# Antibody Fv against a bacterial carrier domain-containing protein

Target, a bacterial carrier domain-containing protein: MTTNDWTRAQLVECVLESVRQLLAVGADFNPQSDLVAAGLDSLAVTQLMLAIEERTGIWVDESRLTPDNLRSAETLAACVYEQLADG

Starting Fv: VH: EVQLLESGGGLVQPGGSLRLSCAASGFSFRRFDMAWVRQAPGKGLEWVSRISSDGDSTHYADSVKGRFTISRDNSKNTLYLQMNSLRAEDTAVYYCAGGGLYFLSEDGLELLNVFLHWGQGTLVTVSS VL: DIQMTQSPSSLSASVGDRVTITCRASQSISDYLAWYQQKPGKAPKLLIYKASNLLTGVPSRFSGSGSGTEFSLTISGLQPDDFATYYCQQGYSSPWTFGQGTKVEIK

This is the structural model for those sequences.
Amino acid sequence: MTTNDWTRAQLVECVLESVRQLLAVGADFNPQSDLVAAGLDSLAVTQLMLAIEERTGIWVDESRLTPDNLRSAETLAACVYEQLADG
Amino acid sequence: EVQLLESGGGLVQPGGSLRLSCAASGFSFRRFDMAWVRQAPGKGLEWVSRISSDGDSTHYADSVKGRFTISRDNSKNTLYLQMNSLRAEDTAVYYCAGGGLYFLSEDGLELLNVFLHWGQGTLVTVSS
Amino acid sequence: DIQMTQSPSSLSASVGDRVTITCRASQSISDYLAWYQQKPGKAPKLLIYKASNLLTGVPSRFSGSGSGTEFSLTISGLQPDDFATYYCQQGYSSPWTFGQGTKVEIK
Repeated sequence: MTTNDWTRAQLVECVLESVRQLLAVGADFNPQSDLVAAGLDSLAVTQLMLAIEERTGIWVDESRLTPDNLRSAETLAACVYEQLADG
Repeated sequence: EVQLLESGGGLVQPGGSLRLSCAASGFSFRRFDMAWVRQAPGKGLEWVSRISSDGDSTHYADSVKGRFTISRDNSKNTLYLQMNSLRAEDTAVYYCAGGGLYFLSEDGLELLNVFLHWGQGTLVTVSS
Repeated sequence: DIQMTQSPSSLSASVGDRVTITCRASQSISDYLAWYQQKPGKAPKLLIYKASNLLTGVPSRFSGSGSGTEFSLTISGLQPDDFATYYCQQGYSSPWTFGQGTKVEIK
């Protein structure tokens, strides 16, 4: 799959899988689960941006990484999707 | 797994030259500023030089200006330090350091100027 | 260049002690201060960033405080693994200068 072919749903799954590996969260962690409450901190955000780039080829513009966009896998994936659409 | 691997150190006479290399892996090298930091035997850390992520901006400590040149090749994930006109006081372990840390706050993300990743260092000895 | 001055240059303490290392900047650096730990023969590692934020994986007995020109690193309940030299570093203005270091020796 190329970077131009990503759907929103595929990005949600990509981000969720990266979060599960990074934060060591369980199977009941879902796309709406709060990332900060699950342990997302400064190091984890830095590592998550790398993991997203490795899986998708997309480096998320840091200006798009607001607290609202970082709330859940779903909101982050939407942010990545919007970046692809603008680009 | 992030790795920074320095090479090119050794014994050299005063006035000589060496070229240090640092091979990077496990992070997006091209996205971050990189630096050389040195430590003379039994002494503290001294920042030597920094190069911007795109390679267009370089900065040097006064003690090395005009003698050292930092460069990078983003296609090879490699940082370099060309050291000319070496002096006894340049004797040190030279560390490759870099990669940034995004500070997550209620205001969003800010890239901090910290040294998150460090290599093992390579020893440069300047002696007759 | 912004000068960073650490004190003391060295200290000896017993396991379980509370120790505090200070770092003073020659001009305000806001809270753009980091602390590093370096063990003999090893590269430094980042402990604290933005004056008071612990990097993931760093033991909670470490803490940092301060802003402006005065900063401190505190180890509450010193452990044998904490034998090391500690450096502050300002990330406010290039060049990113370091303090001269504080060696912590366990009695």

All structures and binding effects described here were predicted by computation, and none was measured in a laboratory.

## CDR-H3 and CDR-H1 between V45 and L70

The first mutant, H:Y102->R in CDR-H3, ranked far lower than the starting design. (H: and L: mark the antibody's heavy and light chains, each numbered sequentially, and target residues have no prefix.) The tyrosine had lain against T46, M49, W59 and E62, hydrogen bonding to E62 and, through its backbone, to T46. With arginine, the complex could not be modelled with confidence. A flexible, charged chain was probably a poor substitute for a ring beside M49 and W59, even with acidic E62 nearby.

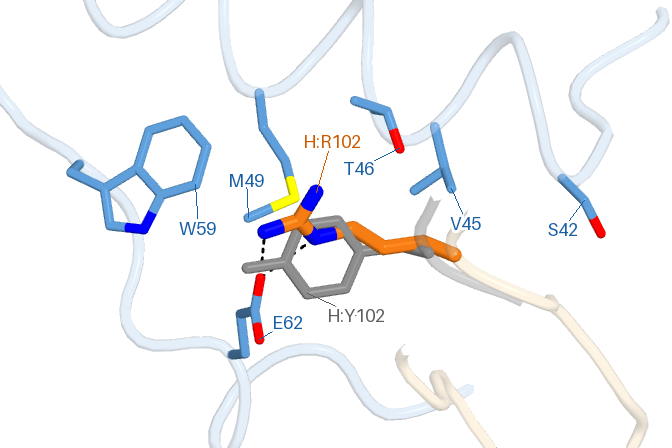
The H:Y102->R swap near T46, M49, W59 and E62, with the old side chain in gray, the new one in orange and target residues in blue. The close-ups each come from a single predicted structure, whose polar contacts are dashed; the text follows the consensus of the predictions, so the two can differ.

H:L109->I, further along the same loop, was predicted to bind more tightly and became the working design. Leucine had touched V45, L65 and L70, whereas isoleucine kept L65 and rested against E62. Branching closer to the backbone may have suited the local shape, though the contacts alone did not explain the gain.

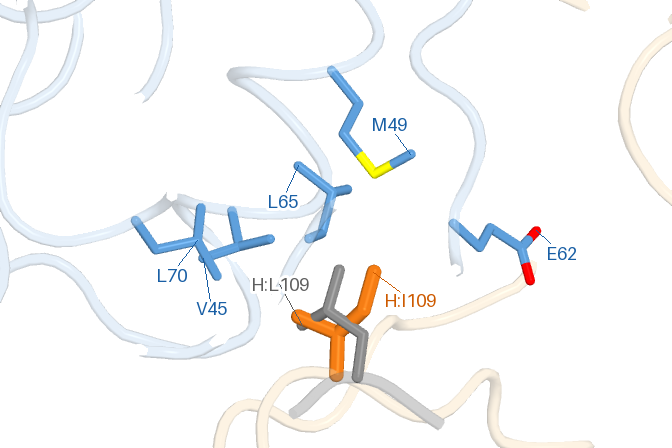
The H:L109->I swap with V45, M49, E62, L65 and L70.

In CDR-H1, H:S28->F was expected to reduce affinity sharply. Serine's hydrogen bond to E53 gave way to a ring lying across L50, E53 and E54. The broader contact did not help, perhaps because it pressed a bulky nonpolar group against acidic side chains that prefer water or polar partners.

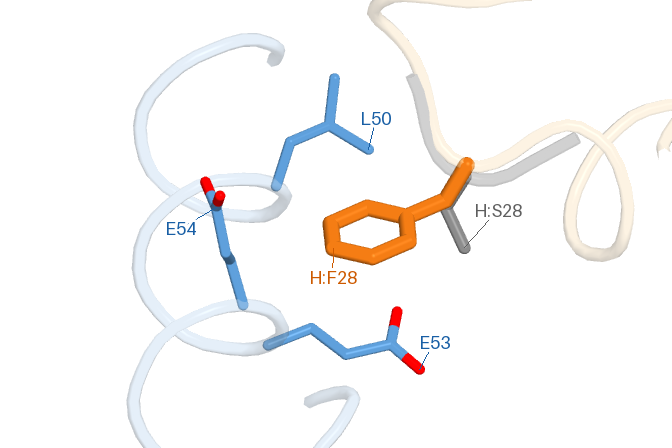
The H:S28->F swap beside L50, E53 and E54.

H:F32->M, also in CDR-H1, ranked lower than the working design. Phenylalanine had packed against W59, while methionine only grazed L50. Both are hydrophobic, so the difference probably lay in shape, with a thin, flexible chain filling the space less well than a flat ring.

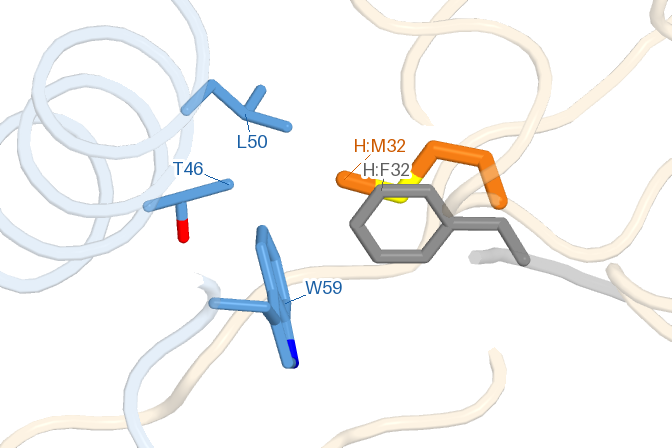
The H:F32->M swap with T46, L50 and W59.

## CDR-H3 from E62 to the L40 and L43 surface

H:Y102->F left the predicted affinity essentially unchanged, and the working design kept its tyrosine. Removing the hydroxyl cost the hydrogen bond to E62, but the ring still met T46, M49, W59 and E62, and the backbone bond to T46 survived. This suggested that the ring mattered much more than its hydroxyl.

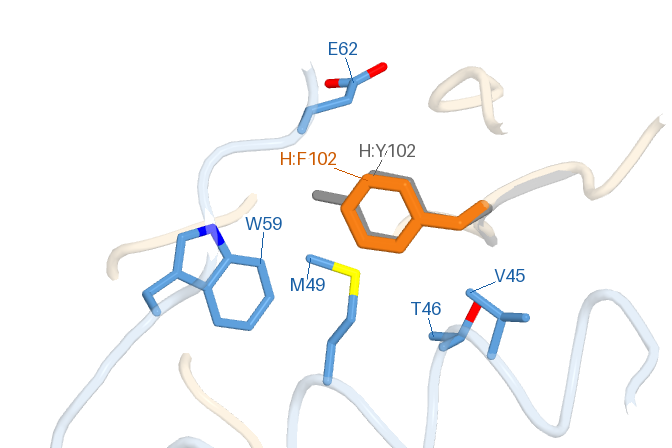
The H:Y102->F swap among V45, T46, M49, W59 and E62.

With H:Y102->P, the Fv was predicted to bind far more weakly. No reliable bound arrangement emerged, so there were no new contacts to examine. Proline removes the aromatic surface, restricts the backbone and lacks an amide hydrogen, any of which could have unsettled a residue that had engaged the target through both side chain and backbone.

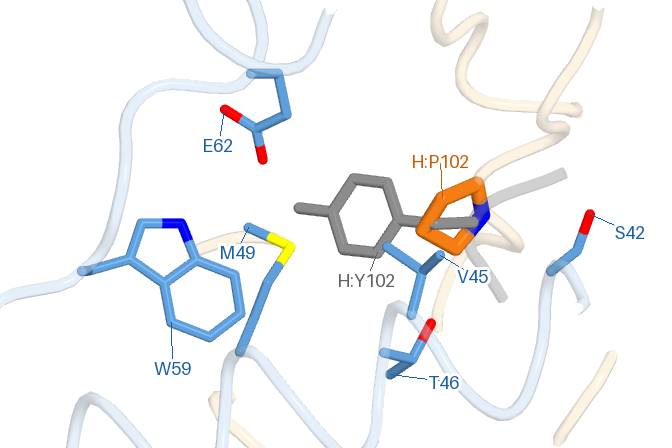
The H:Y102->P swap near S42, T46, M49, W59 and E62.

The neighbouring swap H:L101->M was expected to reduce affinity. Leucine had sat against the helical residues S42 and L43, but methionine made only glancing contact with L43 and T46. H:L104 picked up packing on S42, while L:T56 lost its contact with L43. The compact, branched leucine seemed to hold this shared part of the interface together better.

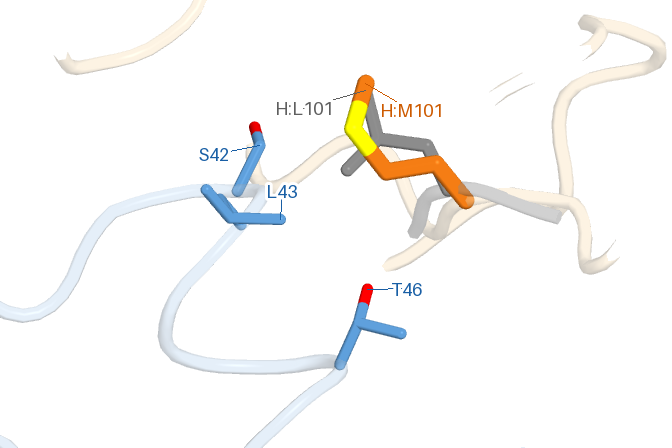
The H:L101->M swap with S42, L43 and T46.

H:L116->F, at the far end of CDR-H3, ranked lower and was dropped. The ring touched L43 just as leucine had, but L:L55 in CDR-L2 no longer did. Both antibody chains converged on L43, so enlarging one of its partners may simply have crowded out another.

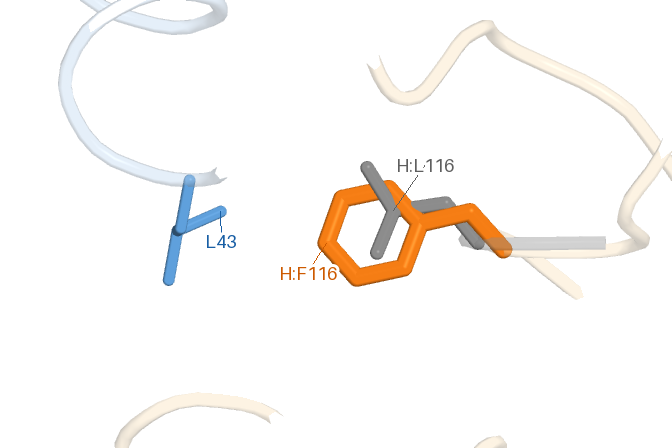
The H:L116->F swap next to L43.

H:L104->F, in the middle of CDR-H3, was expected to enhance affinity and joined H:I109 in the working design. Leucine had packed on L40, D41 and V45, with a backbone hydrogen bond to S42. Phenylalanine preserved all of these and extended the packing to V36, S42 and L70. The target apparently offered a hydrophobic patch here that was wider than leucine could cover.

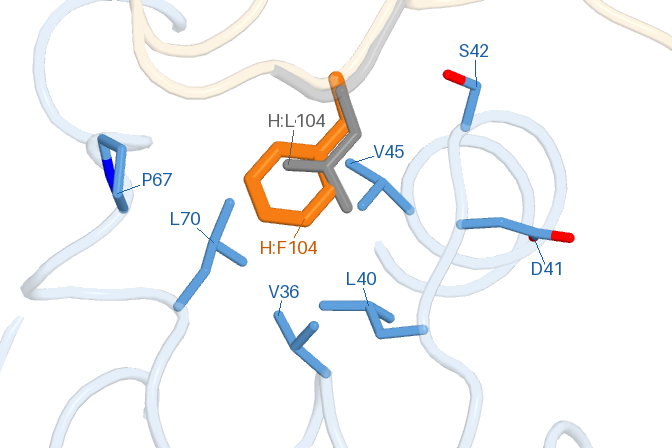
The H:L104->F swap among V36, L40, D41, S42, V45 and L70.

## The surface around E53 and W59

The mutant H:R31->K + H:Y102->F + L:S94->E was predicted to bind more weakly than the working design. In CDR-H1, lysine kept arginine's packing on W59 but lost its salt bridge to E53. H:F102 retained the ring contacts and the backbone bond to T46, without the tyrosine's bond to E62 or a backbone bond to S42 seen in the working design. L:94, in CDR-L3, had no stable contact with the target as either residue. Elsewhere, H:F32 moved from W59 to L50, H:F27 left L50 and H:L116 left L43. Since H:Y102->F had been neutral in an earlier background, the lost salt bridge was a plausible cause, but this mutant could not separate the swaps.

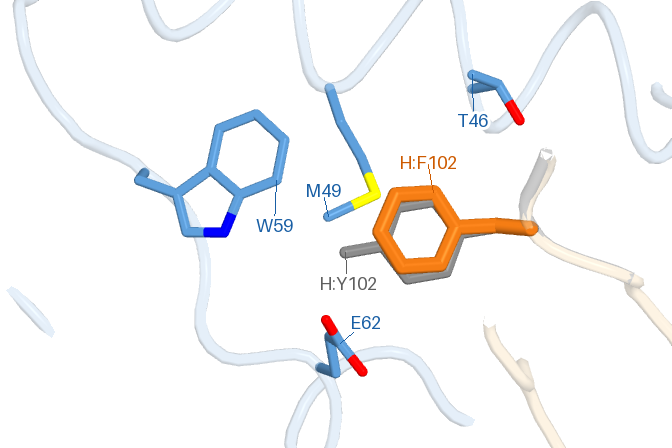
The H:Y102->F swap with T46, M49, W59 and E62.

H:R31->F + H:G100->Y + H:Y102->I ranked far lower. H:F31 lay against E53 and W59 but could not form a salt bridge. In CDR-H3, H:G100 had only brushed T46, and the tyrosine replacing it reached W59. H:I102 packed on V45, T46 and M49 and kept the backbone bond to T46, giving up W59, E62 and the backbone bond to S42. The surroundings also shifted: H:I109 exchanged M49 and E62 for L70, H:L111 met E62, and H:F32 replaced H:F27 on L50. The new aromatic contacts apparently did not make up for what was lost, although no single swap could be blamed.

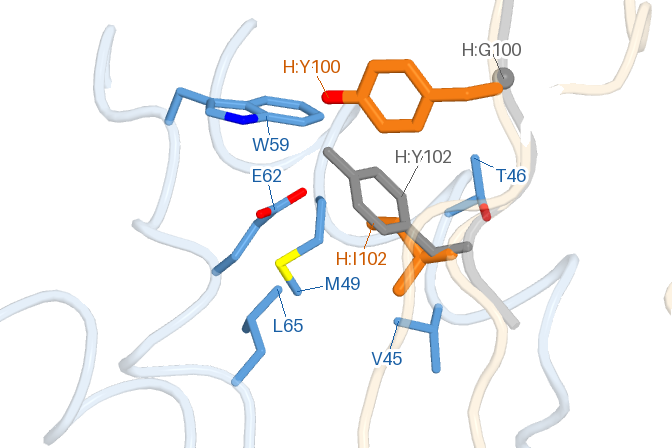
The H:Y102->I and H:G100->Y swaps near V45, T46, M49, W59 and E62.

H:F32->W ranked about level with the working design and was not carried forward. Tryptophan packed on T46 and L50 instead of W59, while H:F27 lost L50 and H:L116 lost L43. Taken with the methionine mutant, this suggested that the position needed a well-seated aromatic ring more than it needed W59 as a partner.

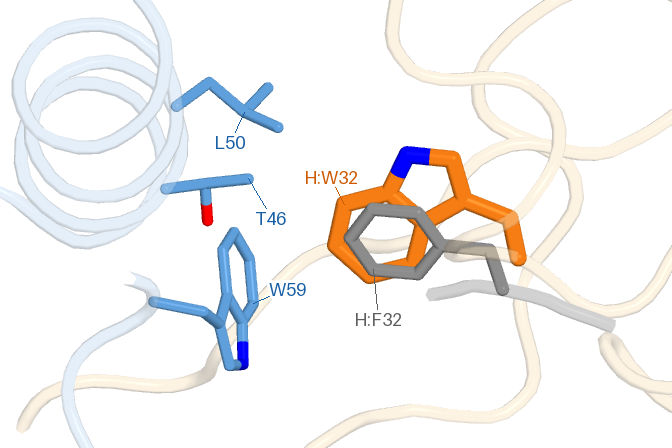
The H:F32->W swap with T46, L50 and W59.

On its own, H:R31->K was predicted to bind much more weakly. Lysine again stayed on W59 without bridging to E53, and the backbone bond from H:Y102 to S42 disappeared. Positive charge alone was therefore not enough in the model. Arginine's longer reach and flat guanidinium group probably let it engage E53 and W59 together. The contacts did not explain why the earlier combination containing this swap had suffered less.

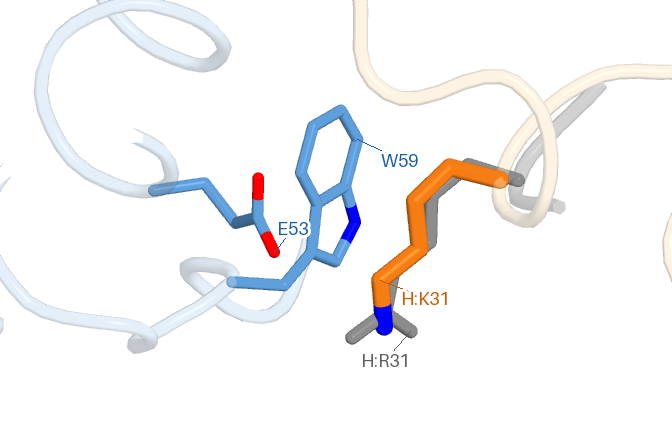
The H:R31->K swap beside E53 and W59.

## Contacts at D41 and L50

L:T56->S in CDR-L2 was expected to reduce affinity. Threonine had hydrogen bonded to D41 while packing on L43, and serine kept only the packing. Both carry a hydroxyl, so threonine's extra methyl group may have helped to keep it pointed at the aspartate.

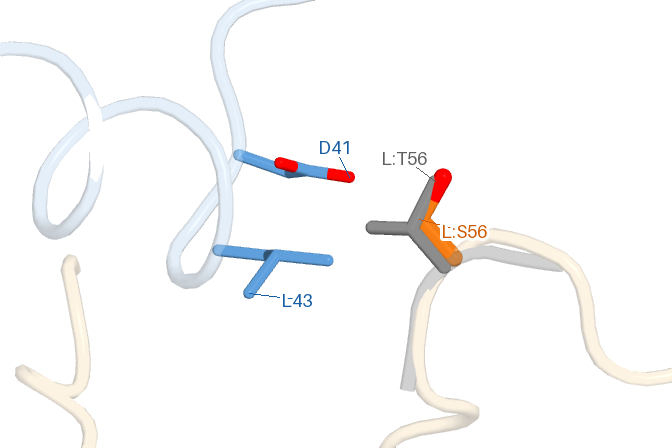
The L:T56->S swap with D41 and L43.

H:F27->L + H:S28->G + H:I109->V ranked higher and became the working design. In CDR-H1, H:L27 kept phenylalanine's contact with L50 and added E54. H:G28 gave up the hydrogen bond to E53 and only skimmed L50, while H:F32 shifted from W59 to L50. In CDR-H3, H:V109 stayed on E62 and L65 but no longer reached M49. Smaller side chains may have let the loops settle better, but none of these swaps was tested alone. The serine's bond was dispensable in this combination, which pointed to bulk as the likelier problem with H:S28->F.

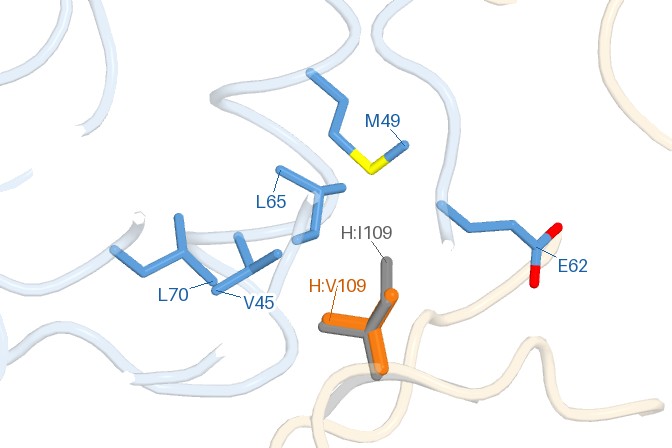
The H:I109->V swap with V45, M49, E62, L65 and L70.

## The whole interface

The best design differed from the start by H:F27->L + H:S28->G + H:L104->F + H:L109->V. It ranked far higher than the starting Fv, and its interface was modelled with confidence.

Final Fv: VH: EVQLLESGGGLVQPGGSLRLSCAASGLGFRRFDMAWVRQAPGKGLEWVSRISSDGDSTHYADSVKGRFTISRDNSKNTLYLQMNSLRAEDTAVYYCAGGGLYFFSEDGVELLNVFLHWGQGTLVTVSS VL: DIQMTQSPSSLSASVGDRVTITCRASQSISDYLAWYQQKPGKAPKLLIYKASNLLTGVPSRFSGSGSGTEFSLTISGLQPDDFATYYCQQGYSSPWTFGQGTKVEIK

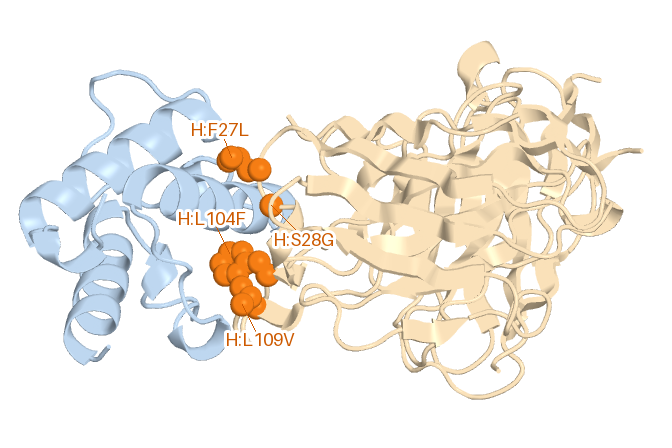
The whole final complex, with the target in pale blue, the binder in pale orange and side chains that differ from the start as orange spheres.

## What the target wants from a binder

The predictions favored aromatic rings at two CDR-H3 positions. At H:102, tyrosine or phenylalanine covered M49, W59 and E62 above a backbone bond to T46. At H:104, phenylalanine spread over V36, L40, V45 and L70 while its backbone bonded to S42. A compact, beta-branched residue suited H:109, beside E62 and L65.

In CDR-H1, the models favored arginine at H:31 to span E53 and W59, and an aromatic ring at H:32. H:R30 also formed a salt bridge with E53 but was never varied. H:L27 and H:G28 worked near L50 as part of a combination. Around D41, S42 and L43, the preferred residues were leucine at H:101 and H:116 and threonine at L:56, supported by the unvaried L:Y49 and L:L55.

The predictions argued against arginine or proline at H:102, lysine at H:31, methionine at H:32 or H:101, serine at L:56, and phenylalanine at H:28 or H:116. Added bulk was favored on the hydrophobic patch facing H:104, but not beside the acidic E53 and E54 or on the already shared L43.